Designing an antibody against a Desulfuribacillus DUF3243 protein

The target, a DUF3243 domain-containing protein: MSVLDNFDEWKGYLAKRISQAESMGMSQDSIALAATKVGDFLAESVEPQNREEQLLKEMWVNSNEQEQQAIANALVKMLDNNR

The starting antibody Fv: VH: QVQLQESGPGLVKPSETLSLTCTVSGGSISSGIGYSGWIRQPPGKGLEWIGSIHHTGRAYYNPSLKSRVTISVDTSKNQFSLKMNSMTAADTAVYYCARLQLYFTKRGGRLFIEIRLYWGQGTLVTVSS VL: QSALTQPPSVSGAPGQRVAISCTGSSAIISDDNHAHWYQQLPRTAPKLLIYGNDDRYSGVPDRFSGSQSGTSASLVITGLQPEDEADYFCQSYDRSLKSQVFGTGTKVTVL

Computed backbone of the complex, before any changes:
């Protein structure tokens, strides 16, 4: 998809999907689980396409579960602010 | 190909308890990220959300119905259920089960999140003496 | 007693444009709280049509579009066709009640 060719577009896409899920009634707990699954998928399955993704992967793989949840929560908050 | 099917009685006496079950096929309630829920529609009227449940057992309810509604999940049977106490004629409606689910797919080294909403076909529940 | 209000009915001839409004409080429709639209054909389950204000669900023709401004969301059907005759409901999430809310519903009649 051309809309996902760079980090800013991909970040916008993820933020939009999270907002849509929340407004369709998905709980905060489910949203946090979705964000954690995104992080695990990126760390395990997807080669970083840019420096930002590489940094996020390095933080994720060096973090425990509580820290990964904090990173996921911070990312969700950051994506909402970049609206 | 996720499919949902409601089951339960079509007739309930006033003051008794409605019990409905939704069976999910073509996908696992416990393996996805999403929720399962119940919506009703009185004949000729609009839609009313009853409540939702996560596969871990945490449920959320419409505040106007919360005092008499219990939603539960049985992941081993891939089912979720509705119990509604103290039924009255005003509770006569078509009852739908529904499931919202996120799908994570990879294309071109990028992750995509797809939102899917599945509905059962609905079951008419009549409350009559 | 729905917190999301829609006109009871709208009508149009084939090929015309119709619009359906969905109005609520800022707790229910805002820039940060999206609206969704469902089409319900007679005696069938509702089908998701538009989600997140303006995204079409899979298989929905592009003559259906959505938008949001302030505390109001709008569904627009251009090129109205006979199969568009149905009931249309908006839906959102009331954050204060932690509850999903459906609009009052609009019957679209194709003349």
């Amino acid at each position: 998809m051309s809309v996902l060719d760079n980090f800013d577009e991909w970040k916008g896409y993820l933020a939009k999907r999270i907002s849509q899920a929340e407004s369709m009634g998905m709980s905060q707990d489910s949203i946090a689980l979705a964000a954690t699954k995104v992080g695990d998928f990126l760390a395990e399955s997807v080669e970083p396409q840019n420096r930002e993704e590489q940094l996020l992967k390095e933080m994720w793989v060096n973090s425990n579960e509580q820290e990964q949840q904090a990173i996921a929560n911070a990312l969700v908050k950051m994506l909402d602010n970049n609206r | 190909q996720v499919q949902l099917q409601e089951s339960g009685p079509g007739l309930v006496k006033p003051s008794e308890t409605l019990s409905l079950t939704c069976t999910v096929s073509g996908g696992s309630i416990s393996s996805g990220i999403g929720y399962s829920g119940w919506i009703r529609q009185p004949p000729g009227k609009g839609l009313e959300w009853i409540g939702s449940i996560h596969h871990t057992g945490r449920a959320y309810y419409n505040p106007s119905l919360k005092s008499r509604v219990t939603i539960s999940v049985d992941t081993s049977k891939n089912q979720f259920s509705l119990k509604m106490n103290s039924m009255t004629a005003a509770d006569t409606a078509v009852y739908y089960c529904a499931r919202l689910q996120l799908y994570f797919t990879k294309r071109g080294g990028r992750l995509f999140i797809e939102i899917r909403l599945y509905w059962g076909q609905g079951t008419l529940v009549t409350v009559s003496s | 007693q729905s917190a999301l209000t829609q006109p009871p009915s709208v009508s149009g001839a084939p090929g015309q444009r119709v619009a359906i409004s969905c109005t609520g409080s800022s707790a229910i429709i805002s820039d940060d709280n999206h609206a969704h639209w469902y089409q319900q054909l007679p005696r069938t389950a509702p089908k998701l049509l538009i989600y997140g204000n303006d995204d079409r669900y899979s298989g929905v023709p592009d003559r259906f579009s959505g938008s949001q401004s302030g505390t109001s969301a709008s569904l627009v059907i251009t090129g109205l066709q006979p199969e568009d005759e149905a009931d249309y409901f908006c839906q959102s999430y009331d954050r204060s009640l932690k509850s999903q809310v459906f609009g009052t519903g609009t019957k679209v009649t194709v003349l």

The site spans a helical stretch from Y13 to M24, the G25–S27 loop, and a helical stretch from D29 to S45. Antibody residues carry H: or L: for the heavy or light chain, target residues have no prefix, and numbering is sequential along each chain. Every structure and outcome here is computed by a model, and no binding has been measured.

Round 1 makes H:R58H and H:I113A. H:R58 grazes D29, while H:I113 rests on R17 and hydrogen-bonds through its backbone to Y13 and R17. What follows from shortening both?

Prediction: Computed binding holds steady, and the starting design stays. The histidine hydrogen-bonds to D29. Alanine keeps the isoleucine's contacts, suggesting that position 113 works mainly through its backbone.

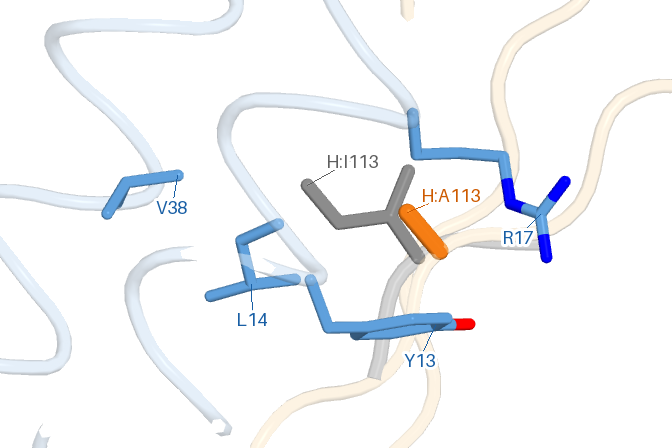
H:I113A near Y13, L14, R17 and V38, with the old side chain gray, the new one orange and the target blue. The close-ups each come from a single predicted structure, whose polar contacts are dashed; the text counts only contacts that most of the models share.

Round 2 tries H:H54Y and H:K106R. The histidine only brushes S30 and L33, and the lysine lies against F41. How do larger side chains fare?

Prediction: Predicted affinity rises, and this becomes the best design so far. Arginine still meets F41, while tyrosine covers G25, M26 and S27 and hydrogen-bonds to the G25 backbone. That new hold on the loop is the likelier cause, though neither substitution is tested alone.

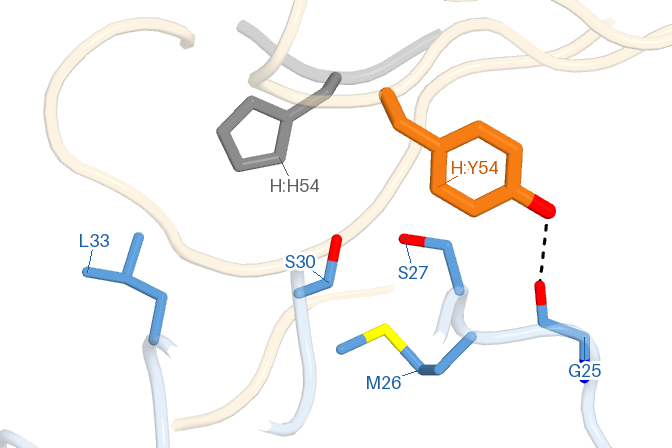
H:H54Y beside G25, M26, S27 and S30.

Round 3 brings H:Y54R, replacing that loop-binding tyrosine, and H:L111F, replacing a leucine against V38 and F41. What happens when one ring goes and another arrives?

Prediction: The variant is far inferior by the score and is dropped. The model cannot place it reliably, so no contacts explain the result. Losing the tyrosine or crowding position 111 could each be responsible.

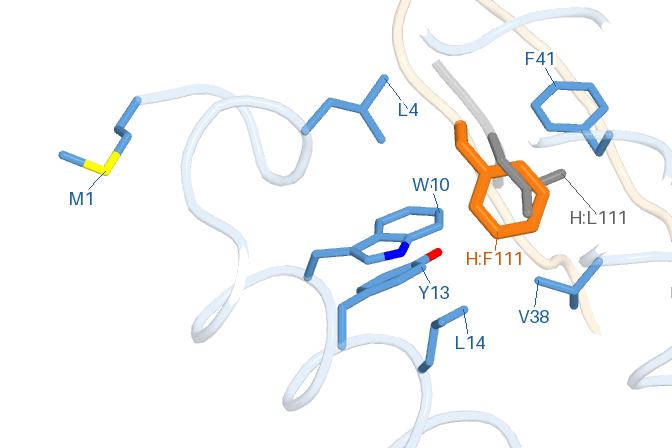
H:L111F among Y13, L14, V38 and F41.

Round 4 pairs H:F112V, at a residue that skims Y13, with L:Y93W, at one that lies on S23 and G25. Does redistributing bulk matter?

Prediction: Predicted binding is about the same, and neither is kept. Valine still skims Y13. Tryptophan adds E22, S27 and a backbone hydrogen bond with S23, but H:I33 and H:L102 lose packing, perhaps cancelling the gain.

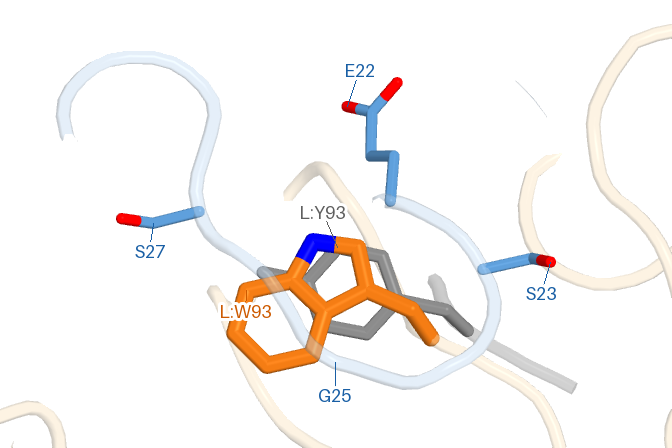
L:Y93W with E22, S23, G25 and S27.

Round 5 changes two CDR-H3 leucines, through H:L100T and H:L111R. The first contacts M24 and M26, the second V38 and F41. What do polar side chains do here?

Prediction: Computed binding goes down sharply, with no trustworthy pose, and the pair is discarded. Both leucines face hydrophobic surface, which probably suits neither a hydroxyl nor a charge.

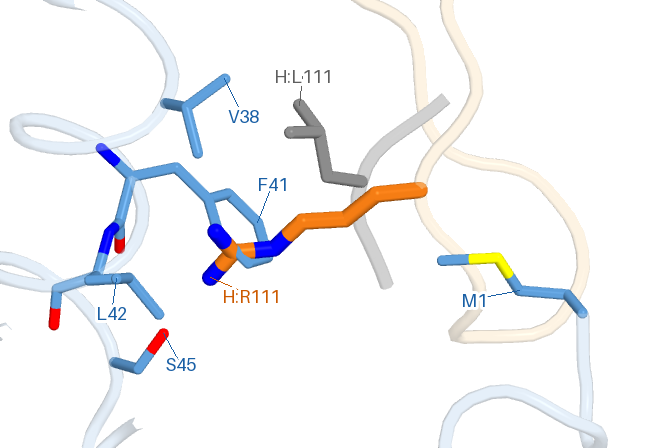
H:L111R near V38, F41 and L42, overlaid on the earlier design's pose.

Round 6 introduces H:I115T and L:G52L. The isoleucine touches M24, and the glycine sits at the edge of Q20. How does this exchange play out?

Prediction: Predicted binding is weaker, so both are left behind. Leucine reaches K16 and Q20, but threonine hardly meets M24, and hydrogen bonds from H:I113 to R17 and L:D55 to Q20 disappear. Thinner cover over M24 or crowding near Q20 may be the cost.

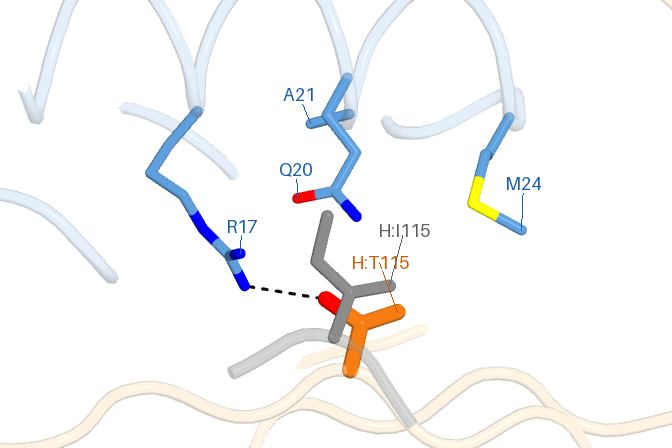
H:I115T facing R17, Q20, A21 and M24.

Round 7 tests H:H55T and L:Q91I. The histidine lies along D29, S30 and L33, hydrogen-bonding to S30, while the glutamine just reaches S23. Which way does the design move?

Prediction: Predicted affinity is essentially level, and nothing carries forward. Threonine only grazes L33, and isoleucine makes no lasting contact. A new hydrogen bond from H:T56 to D29 may help compensate.

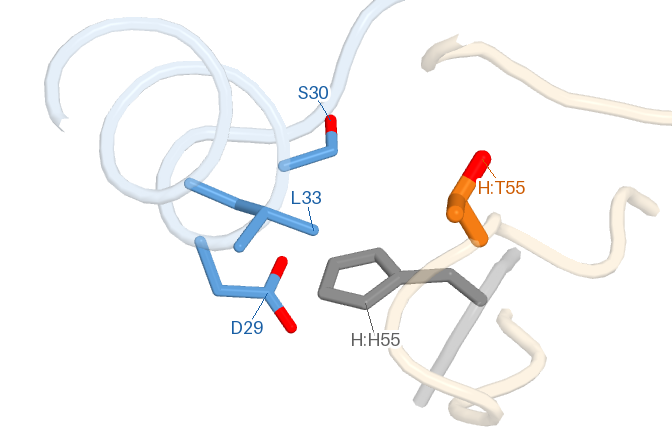
H:H55T next to D29, S30 and L33.

Round 8 combines H:F104Y, H:I115F, L:H34L and L:Y93W. Beforehand, H:F104 meets A34 and K37, H:I115 meets M24, L:H34 brushes S19, Q20 and S23, and L:Y93 lies on S23 and G25. What is the net effect?

Prediction: Computed binding goes up, and all four enter the best design so far. H:Y104 shifts onto V38 and F41, and H:F115 spreads across R17, Q20, A21 and M24. The backbone of L:L34 hydrogen-bonds to S23, and L:W93 adds E22. Broader aromatic packing plausibly helps, but no single substitution can be credited.

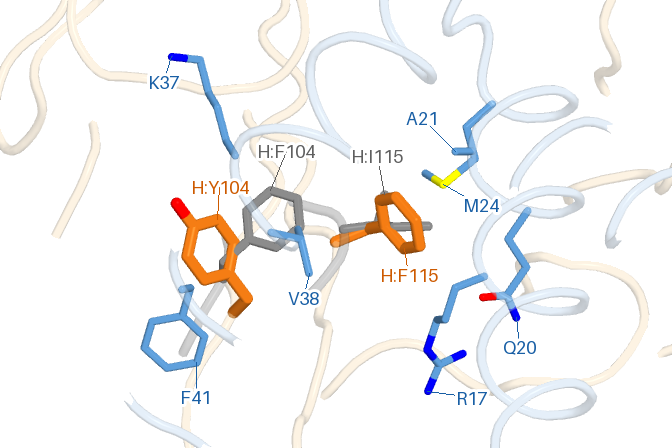
H:I115F and H:F104Y with Q20, A21, M24, V38 and F41.

Round 9 makes H:L111K, L:N33Q, L:L34F and L:D55Y. H:L111 nestles against V38, F41 and L42. L:N33 grazes S23, L:L34 bonds to it, and L:D55 forms salt bridges with K16 and R17 and a hydrogen bond with Q20. How does the interface respond?

Prediction: Predicted affinity falls steeply, the pose is uncertain, and the set is rejected. Putting lysine on a hydrophobic patch and removing the acid beside two basic residues are both plausible causes.

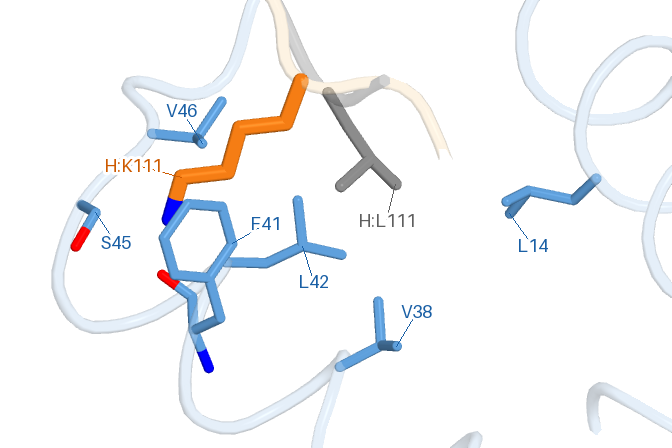
H:L111K near V38, F41 and L42, superimposed on the earlier design's pose.

Round 10 returns to H:F112V, now with L:Q100N. The phenylalanine skims Y13, and the glutamine rests on G25. What comes of trimming them?

Prediction: This variant is superior by the score and becomes the best design so far. Valine still skims Y13, and asparagine lightly touches S23, M24 and G25. H:L102 regains M26, and H:H55 and H:T56 settle against D29, but the contacts offer no clear explanation.

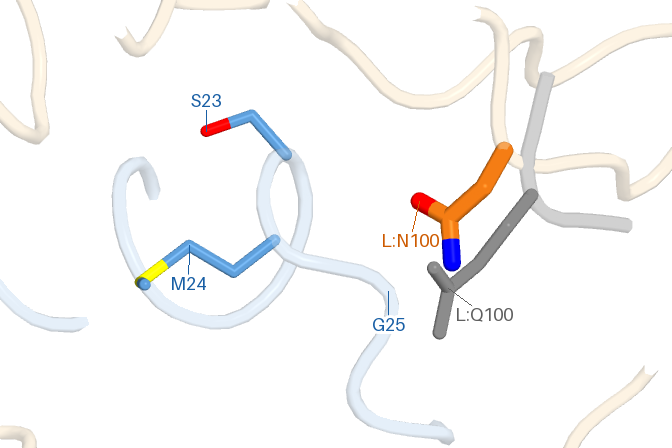
L:Q100N beside S23, M24 and G25.

Round 11 tries L:Y51I and L:S92G. The framework tyrosine covers Q20 and M24, and the serine is marginally in touch with S23. What do smaller residues change?

Prediction: Computed binding barely moves, and neither is adopted. Isoleucine keeps Q20 but loses M24, glycine stays near S23, and backbone hydrogen bonds to R17 and S23 vanish elsewhere. The tyrosine ring seems dispensable.

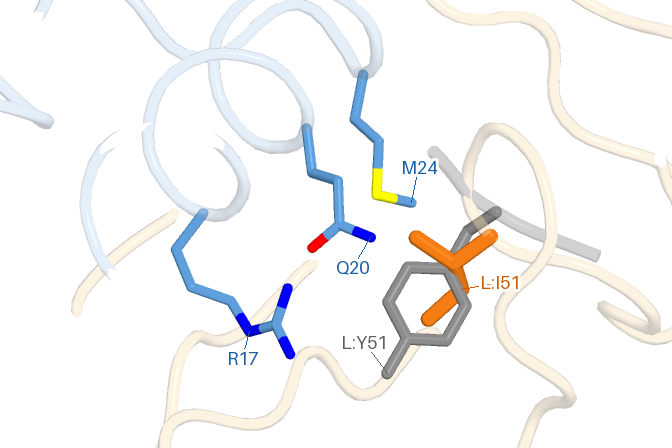
L:Y51I with R17, Q20 and M24.

Round 12 makes H:Y54W, H:R106Y, L:L34I and L:Y51E. H:Y54 holds the G25 loop, and H:R106 lies on F41 and V46 and hydrogen-bonds to the S45 backbone. L:L34 contacts S19 and S23, and L:Y51 covers Q20 and M24. Where does this leave the design?

Prediction: Predicted binding is much weaker, and none survives. Tryptophan and tyrosine still pack but lose the bonds to G25 and S45, while isoleucine and glutamate scarcely reach the target. H:Y35 also lets go of M24, G25 and M26, so a loosened grip on the loop may be central.

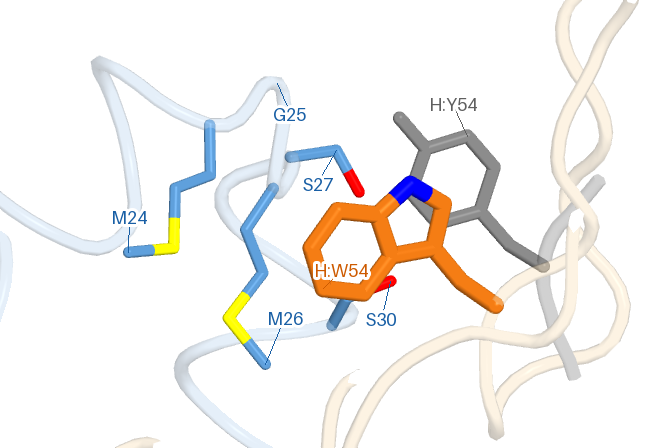
H:Y54W against M24, G25 and M26.

Round 13 applies H:F115V and L:H36S. The phenylalanine spans Q20, A21 and M24, and the histidine both packs against and hydrogen-bonds to S23 and M24. What results from shrinking the pair?

Prediction: Computed binding goes down a long way, and both are set aside. Valine retains only M24, and serine loses the hydrogen bonds. Together they probably leave the end of this helix poorly enclosed.

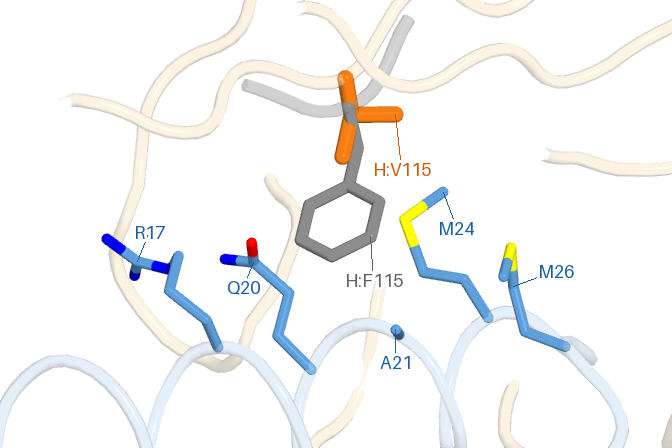
H:F115V opposite Q20, A21 and M24.

Round 14 tests H:Y54Q and L:L34V. The tyrosine covers G25 through S27, and the leucine touches S19 and bonds to S23. How do an amide and a shorter branch compare?

Prediction: Predicted affinity is roughly unchanged, so the best design so far stands. Glutamine keeps the hydrogen bond to the G25 backbone and adds others to S27 and S30, while valine keeps the S23 bond. Hydrogen bonding may matter more at position 54 than a ring does.

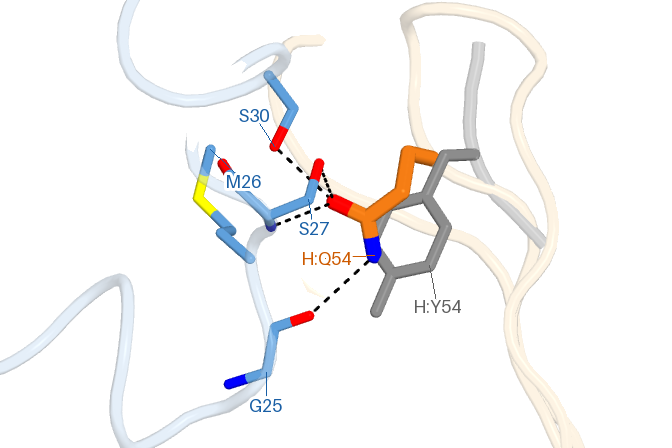
H:Y54Q with G25, M26, S27 and S30.

Round 15 makes H:T105R and L:G52A. The threonine brushes F41, and the glycine brushes K16 and Q20. What does added size do?

Prediction: The score shows no real difference, and neither is kept. Arginine stays peripheral, while alanine meets Q20 and H:L102 loses M26, apparently an even trade.

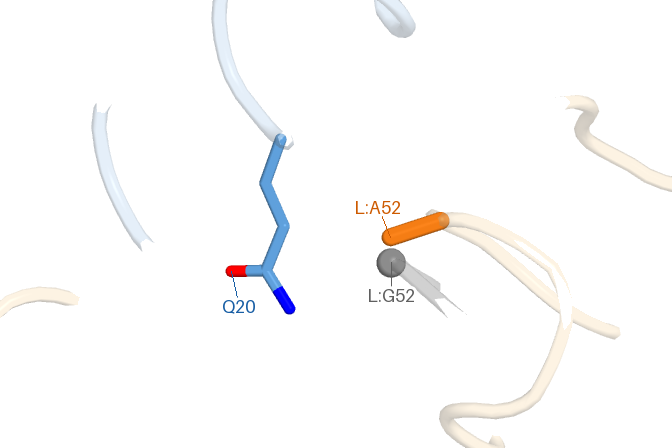
L:G52A beside Q20.

The overall best is the design from round 10, carrying H:H54Y, H:F104Y, H:K106R, H:F112V, H:I115F, L:H34L, L:Y93W and L:Q100N. Its predicted binding is far stronger than the starting design's, and its interface is modelled with confidence.

Its sequence: VH: QVQLQESGPGLVKPSETLSLTCTVSGGSISSGIGYSGWIRQPPGKGLEWIGSIYHTGRAYYNPSLKSRVTISVDTSKNQFSLKMNSMTAADTAVYYCARLQLYYTRRGGRLVIEFRLYWGQGTLVTVSS VL: QSALTQPPSVSGAPGQRVAISCTGSSAIISDDNLAHWYQQLPRTAPKLLIYGNDDRYSGVPDRFSGSQSGTSASLVITGLQPEDEADYFCQSWDRSLKSNVFGTGTKVTVL

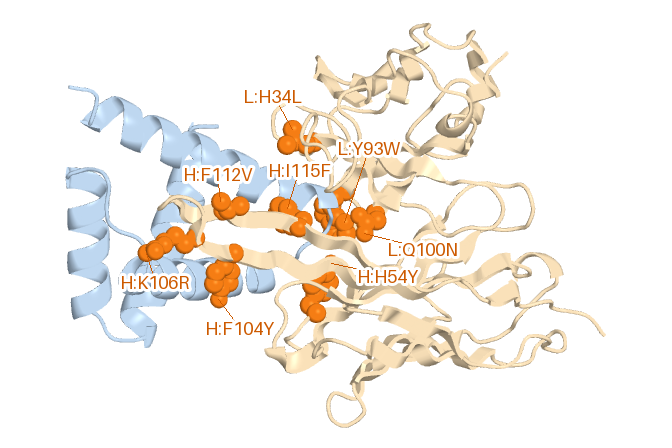
The final complex, with the target pale blue, the antibody pale orange and side chains that differ from the start as orange spheres.

What does this target want from a binder? The predictions favor hydrophobic cover on two patches: H:L100, H:L102 and an aromatic H:F115 around M24 and M26, and H:Y104 and H:L111 on V38 and F41. They favor hydrogen bonds to the backbone from S23 to G25, supplied by L:H36, H:Y35 and tyrosine or glutamine at heavy position 54. Complementary charges line the edge, with L:D55 facing K16 and R17, H:R58 facing D29, and L:R95 facing E22.

The changes to avoid, each seen only alongside others, are phenylalanine or a positive charge in place of H:L111, small residues in place of H:F115 or L:H36, and arginine or tryptophan in place of H:Y54. Heavy positions 55, 105 and 113 appear more forgiving.